Researcher: Which surface of the target, a thioesterase domain-containing protein from Burkholderiales, does the binder cover?

Modeller: An exposed strand edge, the helices and loops beside it, and the N-terminal tail. All structures and binding effects here are model predictions, not laboratory measurements.

Researcher: The target sequence is: MQEPISEKSLFAMIANGRLPIPPAARLLGLEVVGATRGTVSLSFNADKAFLNPAGKVQGGMLSAMLDEAMSIATLTSLDQGEHALTMEMKVQFIAAAREGAIRAEGRLIALGDRVAFVEADLLQEGKLIAKGNTTLLVRTSKTSV

The starting binder is: EATEEEIKEVEERARRLAEFVKKRPEISEAYAFVRLPPAKPSKNPEKFKKILEKALREAGVKDLKVTIVPRPDLGENERYFVVYLPKKN

Predicted structure:
Amino acid sequence: MQEPISEKSLFAMIANGRLPIPPAARLLGLEVVGATRGTVSLSFNADKAFLNPAGKVQGGMLSAMLDEAMSIATLTSLDQGEHALTMEMKVQFIAAAREGAIRAEGRLIALGDRVAFVEADLLQEGKLIAKGNTTLLVRTSKTSV
Amino acid sequence: EATEEEIKEVEERARRLAEFVKKRPEISEAYAFVRLPPAKPSKNPEKFKKILEKALREAGVKDLKVTIVPRPDLGENERYFVVYLPKKN
């Protein structure tokens, strides 16, 4: 039985309305279809503005969706005062994506004291369009008094 | 008033959350954030909450809690329906 998401986490604070939806996530049209500790299923919307000259979603925009999915999957496993910064990301573009809904599946692979390893897939209409993996730096805010 | 399109979207969200949970027997809780796109500010969010709860139960999700969370960051009268499946269910 896995531990629950911390009520003090940034994820929980967004869920309960204490924090806003991050601006990048709003731009990408983020919705949370399902989330639990270390795993998320998300929906994004590829706007017409995201298309390259060939009418397909630009790879950089798909990379941003993967980064969001992997970051959120990690946030579900963090606690108060913790956040994560992307150190590096690898993306494989498998198939072209078109305008409209894009699904993301993110999963935390390993969480250490200072580093998280995370993977995600993007799908459109059931077809795998991209895969990502990342190393995140886990940071903790210090308290002084 | 909910349109047929809004109801179908809610039912799809419910099915996807149910599938998420069913694929993962090890989890003790889950969340979903459901945003209904009304044509105008909703007059009665409790009606949408009931529609969502019914769709979730029909999709096989029991012992759920739906909270209406205001989202002024998304716009005037915007809100999420935050679905929570508590631990021990």

What does Y31K do in the binder's first strand?

Modeller: It underperforms badly in silico. The tyrosine lies against target I5, F11 and A15 and pairs backbones with A35. Lysine only grazes I5, apparently leaving that hydrophobic patch uncovered.

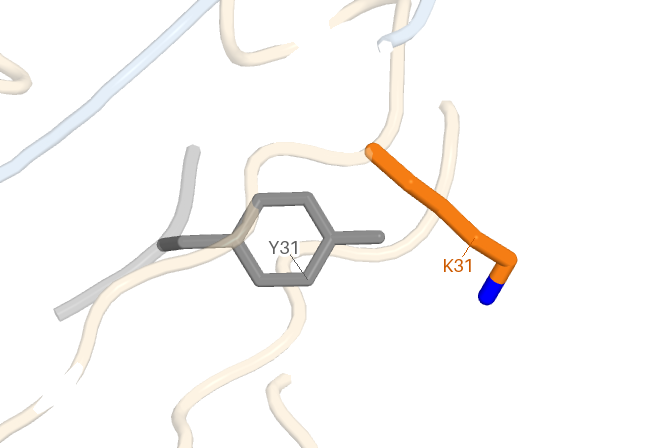
Y31K, with no target residue near enough to draw; close-ups show old side chains gray, new ones orange and target residues blue. Throughout, dashed lines are the polar contacts of just the one model drawn; some don't hold up in repeat predictions, and the text doesn't count them.

Researcher: And L74M, in a binder loop?

Modeller: It is predicted to destabilize the complex. Methionine keeps leucine's contact with target R26 and adds I21, but binder F33 loses target F11, which may outweigh the gain.

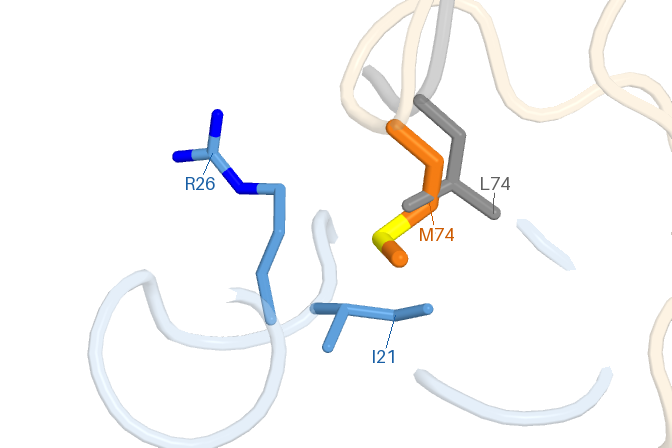
L74M with target I21 and R26.

Researcher: What about Y31K+F33L+D73E?

Modeller: That variant heavily underperforms in silico. Binder K31 forms a salt bridge with target E7, but both aromatic contacts with target F11 vanish, as does position 33's backbone bond to target V32. Binder E73 loses the aspartate's hydrogen bonds to target I21 and R26.

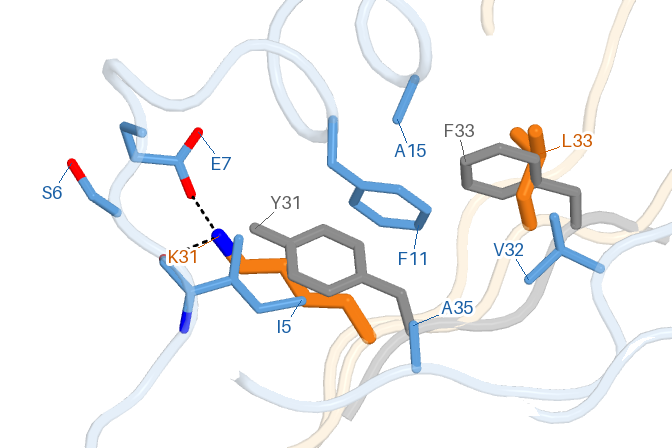
Y31K+F33L with target I5, E7, F11, A15, V32 and A35.

Researcher: How does L17E+F20I+F33R fare?

Modeller: It is predicted to destabilize the complex severely, and its placement is uncertain. Binder F20, in the first helix, normally covers target G34, A35, T36, T39 and S41. Shrinking it while putting charges at two hydrophobic positions could hurt in several ways.

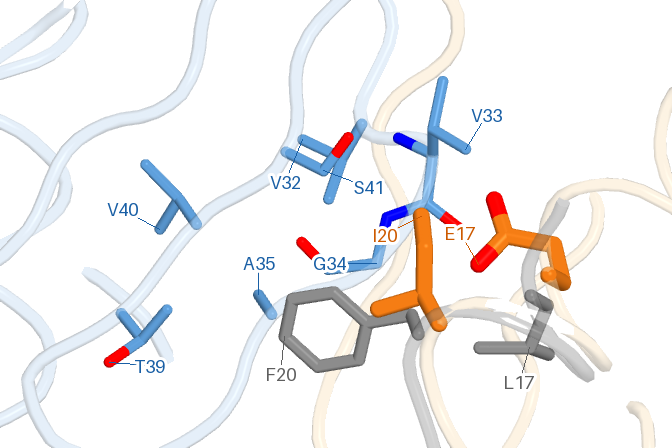
L17E+F20I beside target V33, G34, A35, T39 and S41.

Researcher: And R16N+Y31P+K87I?

Modeller: It underperforms by a wide margin in silico, and the binder shifts. Binder position 16 loses target R103 and only brushes V33, while 87 makes no lasting contact either way. Proline at 31 touches just target P4 and lacks the amide hydrogen used in strand pairing, a plausible contributor.

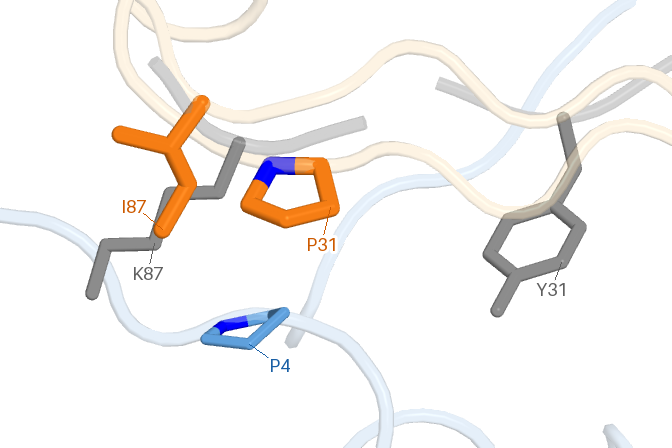
Y31P+K87I with target P4.

Researcher: Does E26D matter, given that it keeps the charge?

Modeller: Yes, it is predicted to destabilize the complex. This binder loop residue loses its backbone hydrogen bond to target Q2 and only skims M1 and Q2. Aspartate may favor a different loop shape.

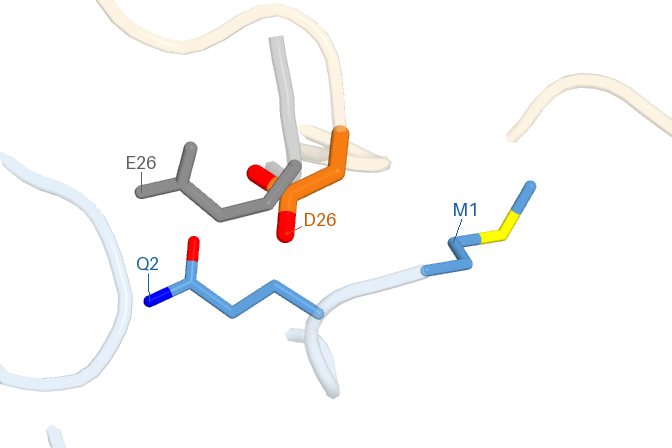
E26D with target M1 and Q2.

Researcher: What happens with R13P+L17V+E26K?

Modeller: The variant underperforms in silico. Binder position 13 gives up its salt bridge to target E31, 26 lets go of target Q2, and 17 stays marginal. Proline may also strain the helix, but the effects cannot be separated.

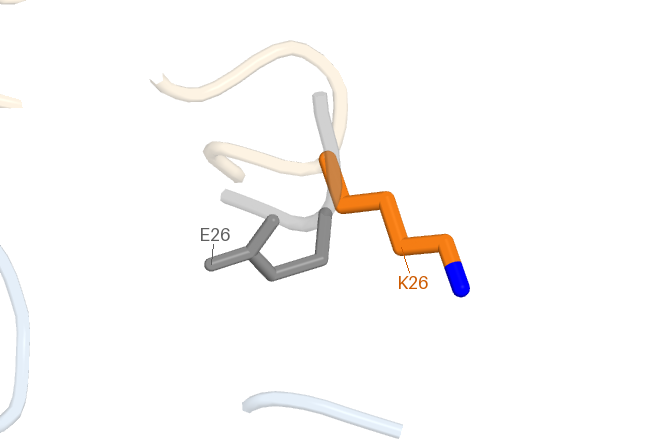
E26K, with no target residue near enough to draw.

Researcher: And A30I+F33S+R71H?

Modeller: Strong destabilization is predicted, with no reliable binding arrangement. Binder A30 had little contact to lose. Serine probably cannot cover target F11, A15 and V32 as phenylalanine does, and histidine may be too short for arginine's hydrogen bonds to the backbone of target I14 and L19.

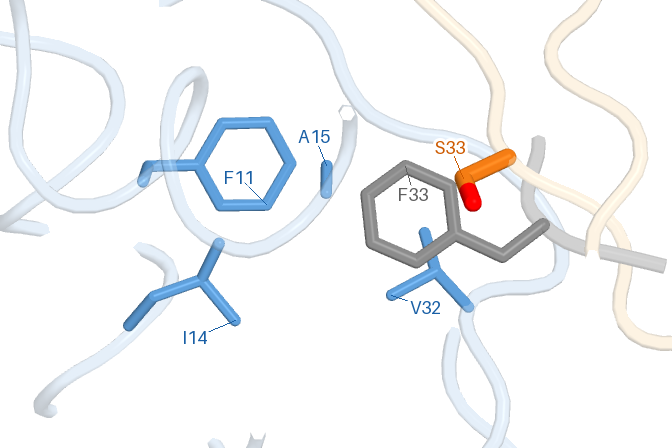
F33S with target F11, I14, A15 and V32.

Researcher: What does F20V do alone?

Modeller: It underperforms drastically in silico, leaving the binder's position unresolved. Target G34 has no side chain, so the surface around it probably suits a broad ring better than a small, branched valine.

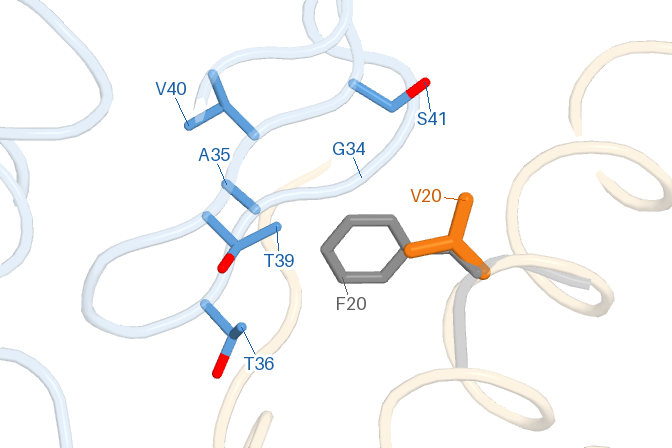
F20V beside target G34, A35, T36, T39 and S41.

Researcher: And S28K, in the loop before the first strand?

Modeller: The edit is predicted to destabilize the complex. Lysine still touches target M1 but loses serine's hydrogen bond to the Q2 backbone, suggesting that a short polar side chain fits this tail better.

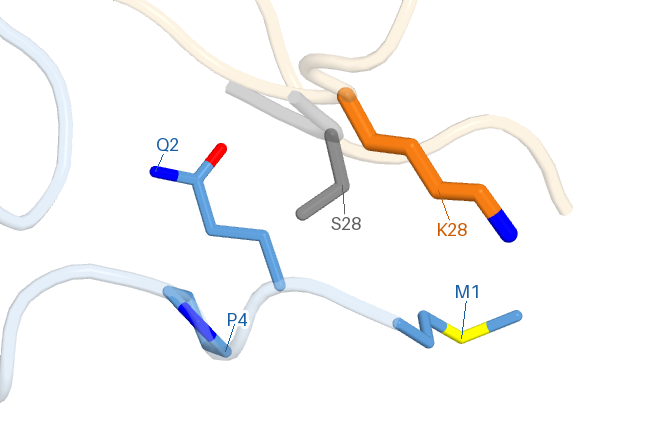
S28K with target M1, Q2 and P4.

Researcher: How about F20D+E26D+E29I?

Modeller: It sharply underperforms in silico, in a shifted pose. Binder D20 leaves the ring's site for target V33 and a salt bridge with R103. Binder D26 moves to target T36, and I29 trades its earlier hydrogen bonds for one to target A35 and contact with F11. The new contacts apparently do not repay the losses.

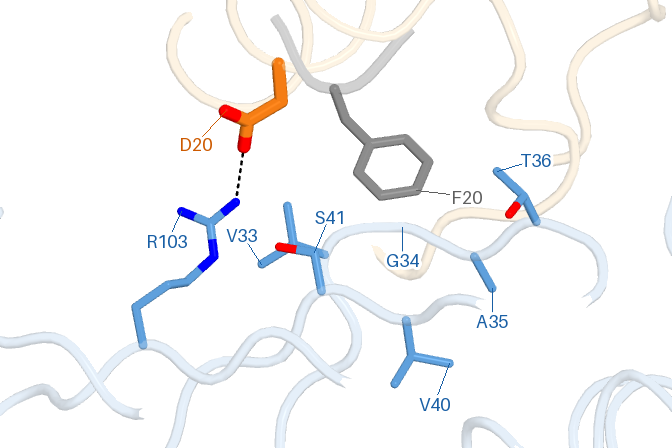
F20D with target V33, G34, A35, T36 and R103.

Researcher: And F20E+E29K+F33L?

Modeller: The complex is predicted to be far less stable. Binder E20 also turns to target V33 and R103, which binder R16 no longer touches. Binder K29 keeps only target P4, and L33 misses target F11.

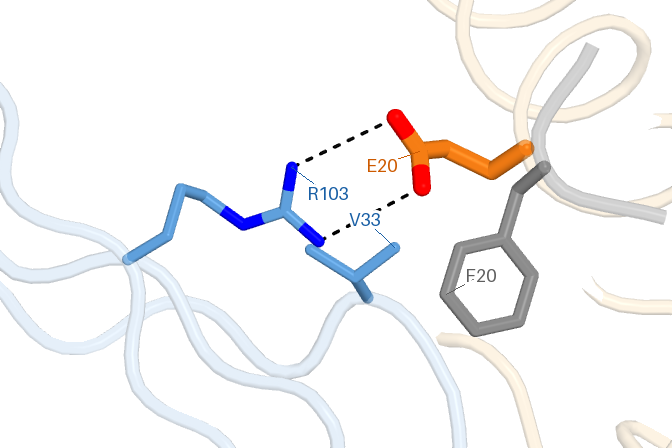
F20E with target V33 and R103.

Researcher: What about F20L?

Modeller: It greatly underperforms in silico, and no dependable pose emerges. Together with valine, this suggests that hydrophobicity alone is insufficient: the surface around target G34 seems to need the ring's size and flatness.

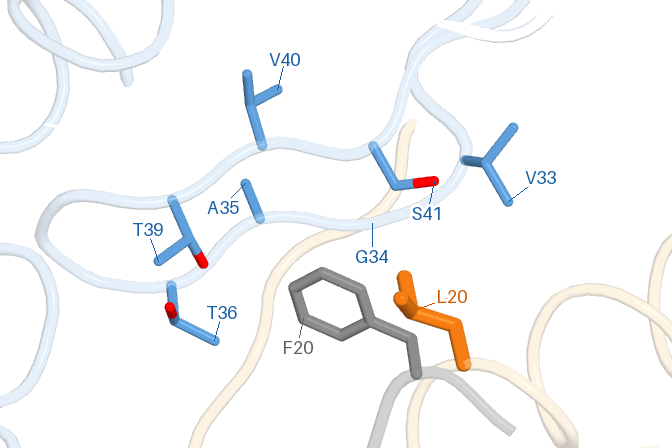
F20L with target G34, A35, T36, T39 and S41.

Researcher: And L17M+Y31K+F33L?

Modeller: It outperforms the starting design in silico and becomes the current lead. Binder K31 bridges to target E7, touches F11 and keeps the A35 backbone bond, combining a charged tip with a hydrophobic stem. Binder L33 retains phenylalanine's contacts with target F11, A15 and V32, and binder V34 and R35 engage target E31.

Y31K and F33L fared poorly in earlier variants, so context matters. Yet binder M17, like the leucine, hardly reaches target V33. The contacts do not explain its role, and no single edit can take the credit.

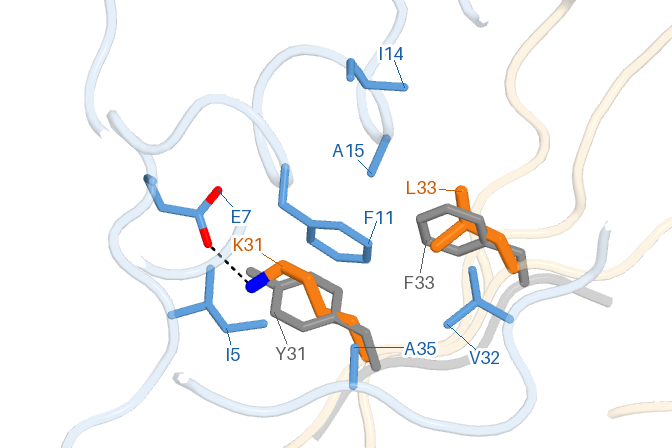
Y31K+F33L with target E7, F11, A15, V32 and A35.

Researcher: What does R24K+L33A+R35M do to the current lead?

Modeller: It is predicted to destabilize the complex substantially, and the binder moves. Binder position 24 loses a salt bridge to target E105, and alanine at 33 keeps only target F11. Binder M35 takes over target A15 and V32 but drops the backbone bond to E31.

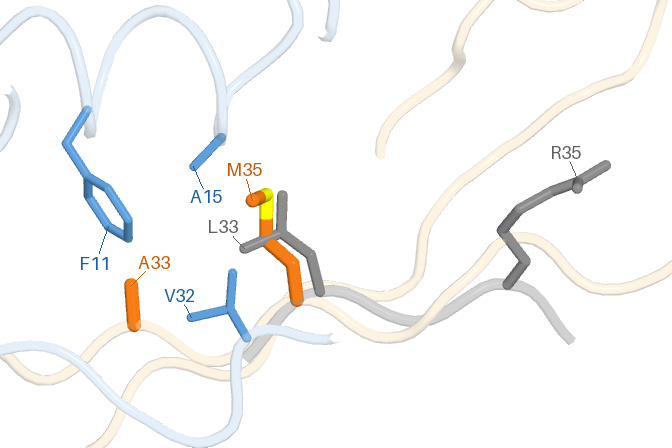
L33A+R35M with target F11, A15 and V32.

Researcher: And D73E alone?

Modeller: It outperforms the current lead in silico and replaces it. Glutamate keeps the hydrogen bond to the target I21 backbone and also rests against P20 and I21. Its extra methylene probably suits this nonpolar loop, a benefit not evident in the earlier combination containing D73E.

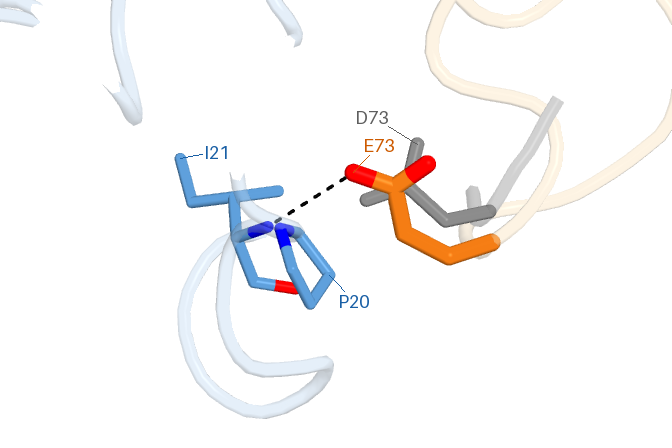
D73E with target P20 and I21.

Researcher: What about L74G next door?

Modeller: Destabilization is predicted. In the current lead, leucine nestles against target I21, P23 and R26, and its backbone hydrogen-bonds to R26. Glycine merely grazes R26. Since methionine also fell short, leucine's branched shape may matter.

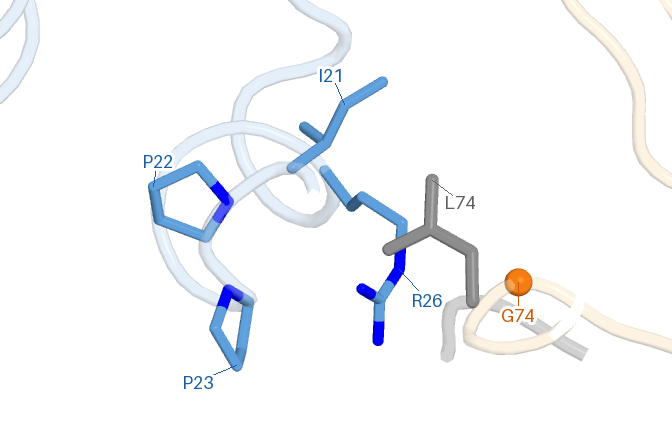
L74G with target I21, P22, P23 and R26.

Researcher: Which design comes out best overall?

Modeller: The one carrying L17M+Y31K+F33L+D73E. It far outperforms the start in silico, with a confidently predicted interface.

Its sequence is: EATEEEIKEVEERARRMAEFVKKRPEISEAKALVRLPPAKPSKNPEKFKKILEKALREAGVKDLKVTIVPRPELGENERYFVVYLPKKN

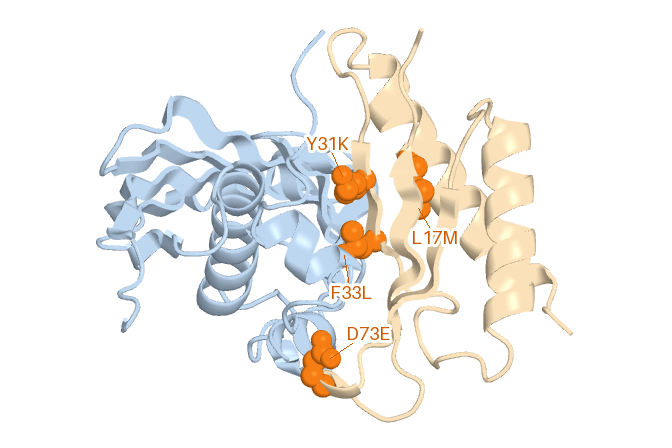
The final complex, with the target pale blue, the binder pale orange and the changed side chains as orange spheres.

Researcher: So what does this target want from a binder?

Modeller: The predictions favor an aromatic ring at binder position 20 over target G34 to T36, and a binder strand paired with target V32 and A35. Binder positions 31 and 33 should cover target F11. Lysine and leucine manage this in the variants carrying M17, with the lysine also reaching target E7.

They also favor binder E26 and S28 along the target's tail, and glutamate at 73 and leucine at 74 around target I21. Arginines at binder positions 13, 24 and 71 supply polar contacts, though none is tested alone. The predictions argue against aliphatic or acidic replacements at binder position 20, very small or charged residues at 33, proline in the paired strand, and salt bridges gained at the cost of hydrophobic cover.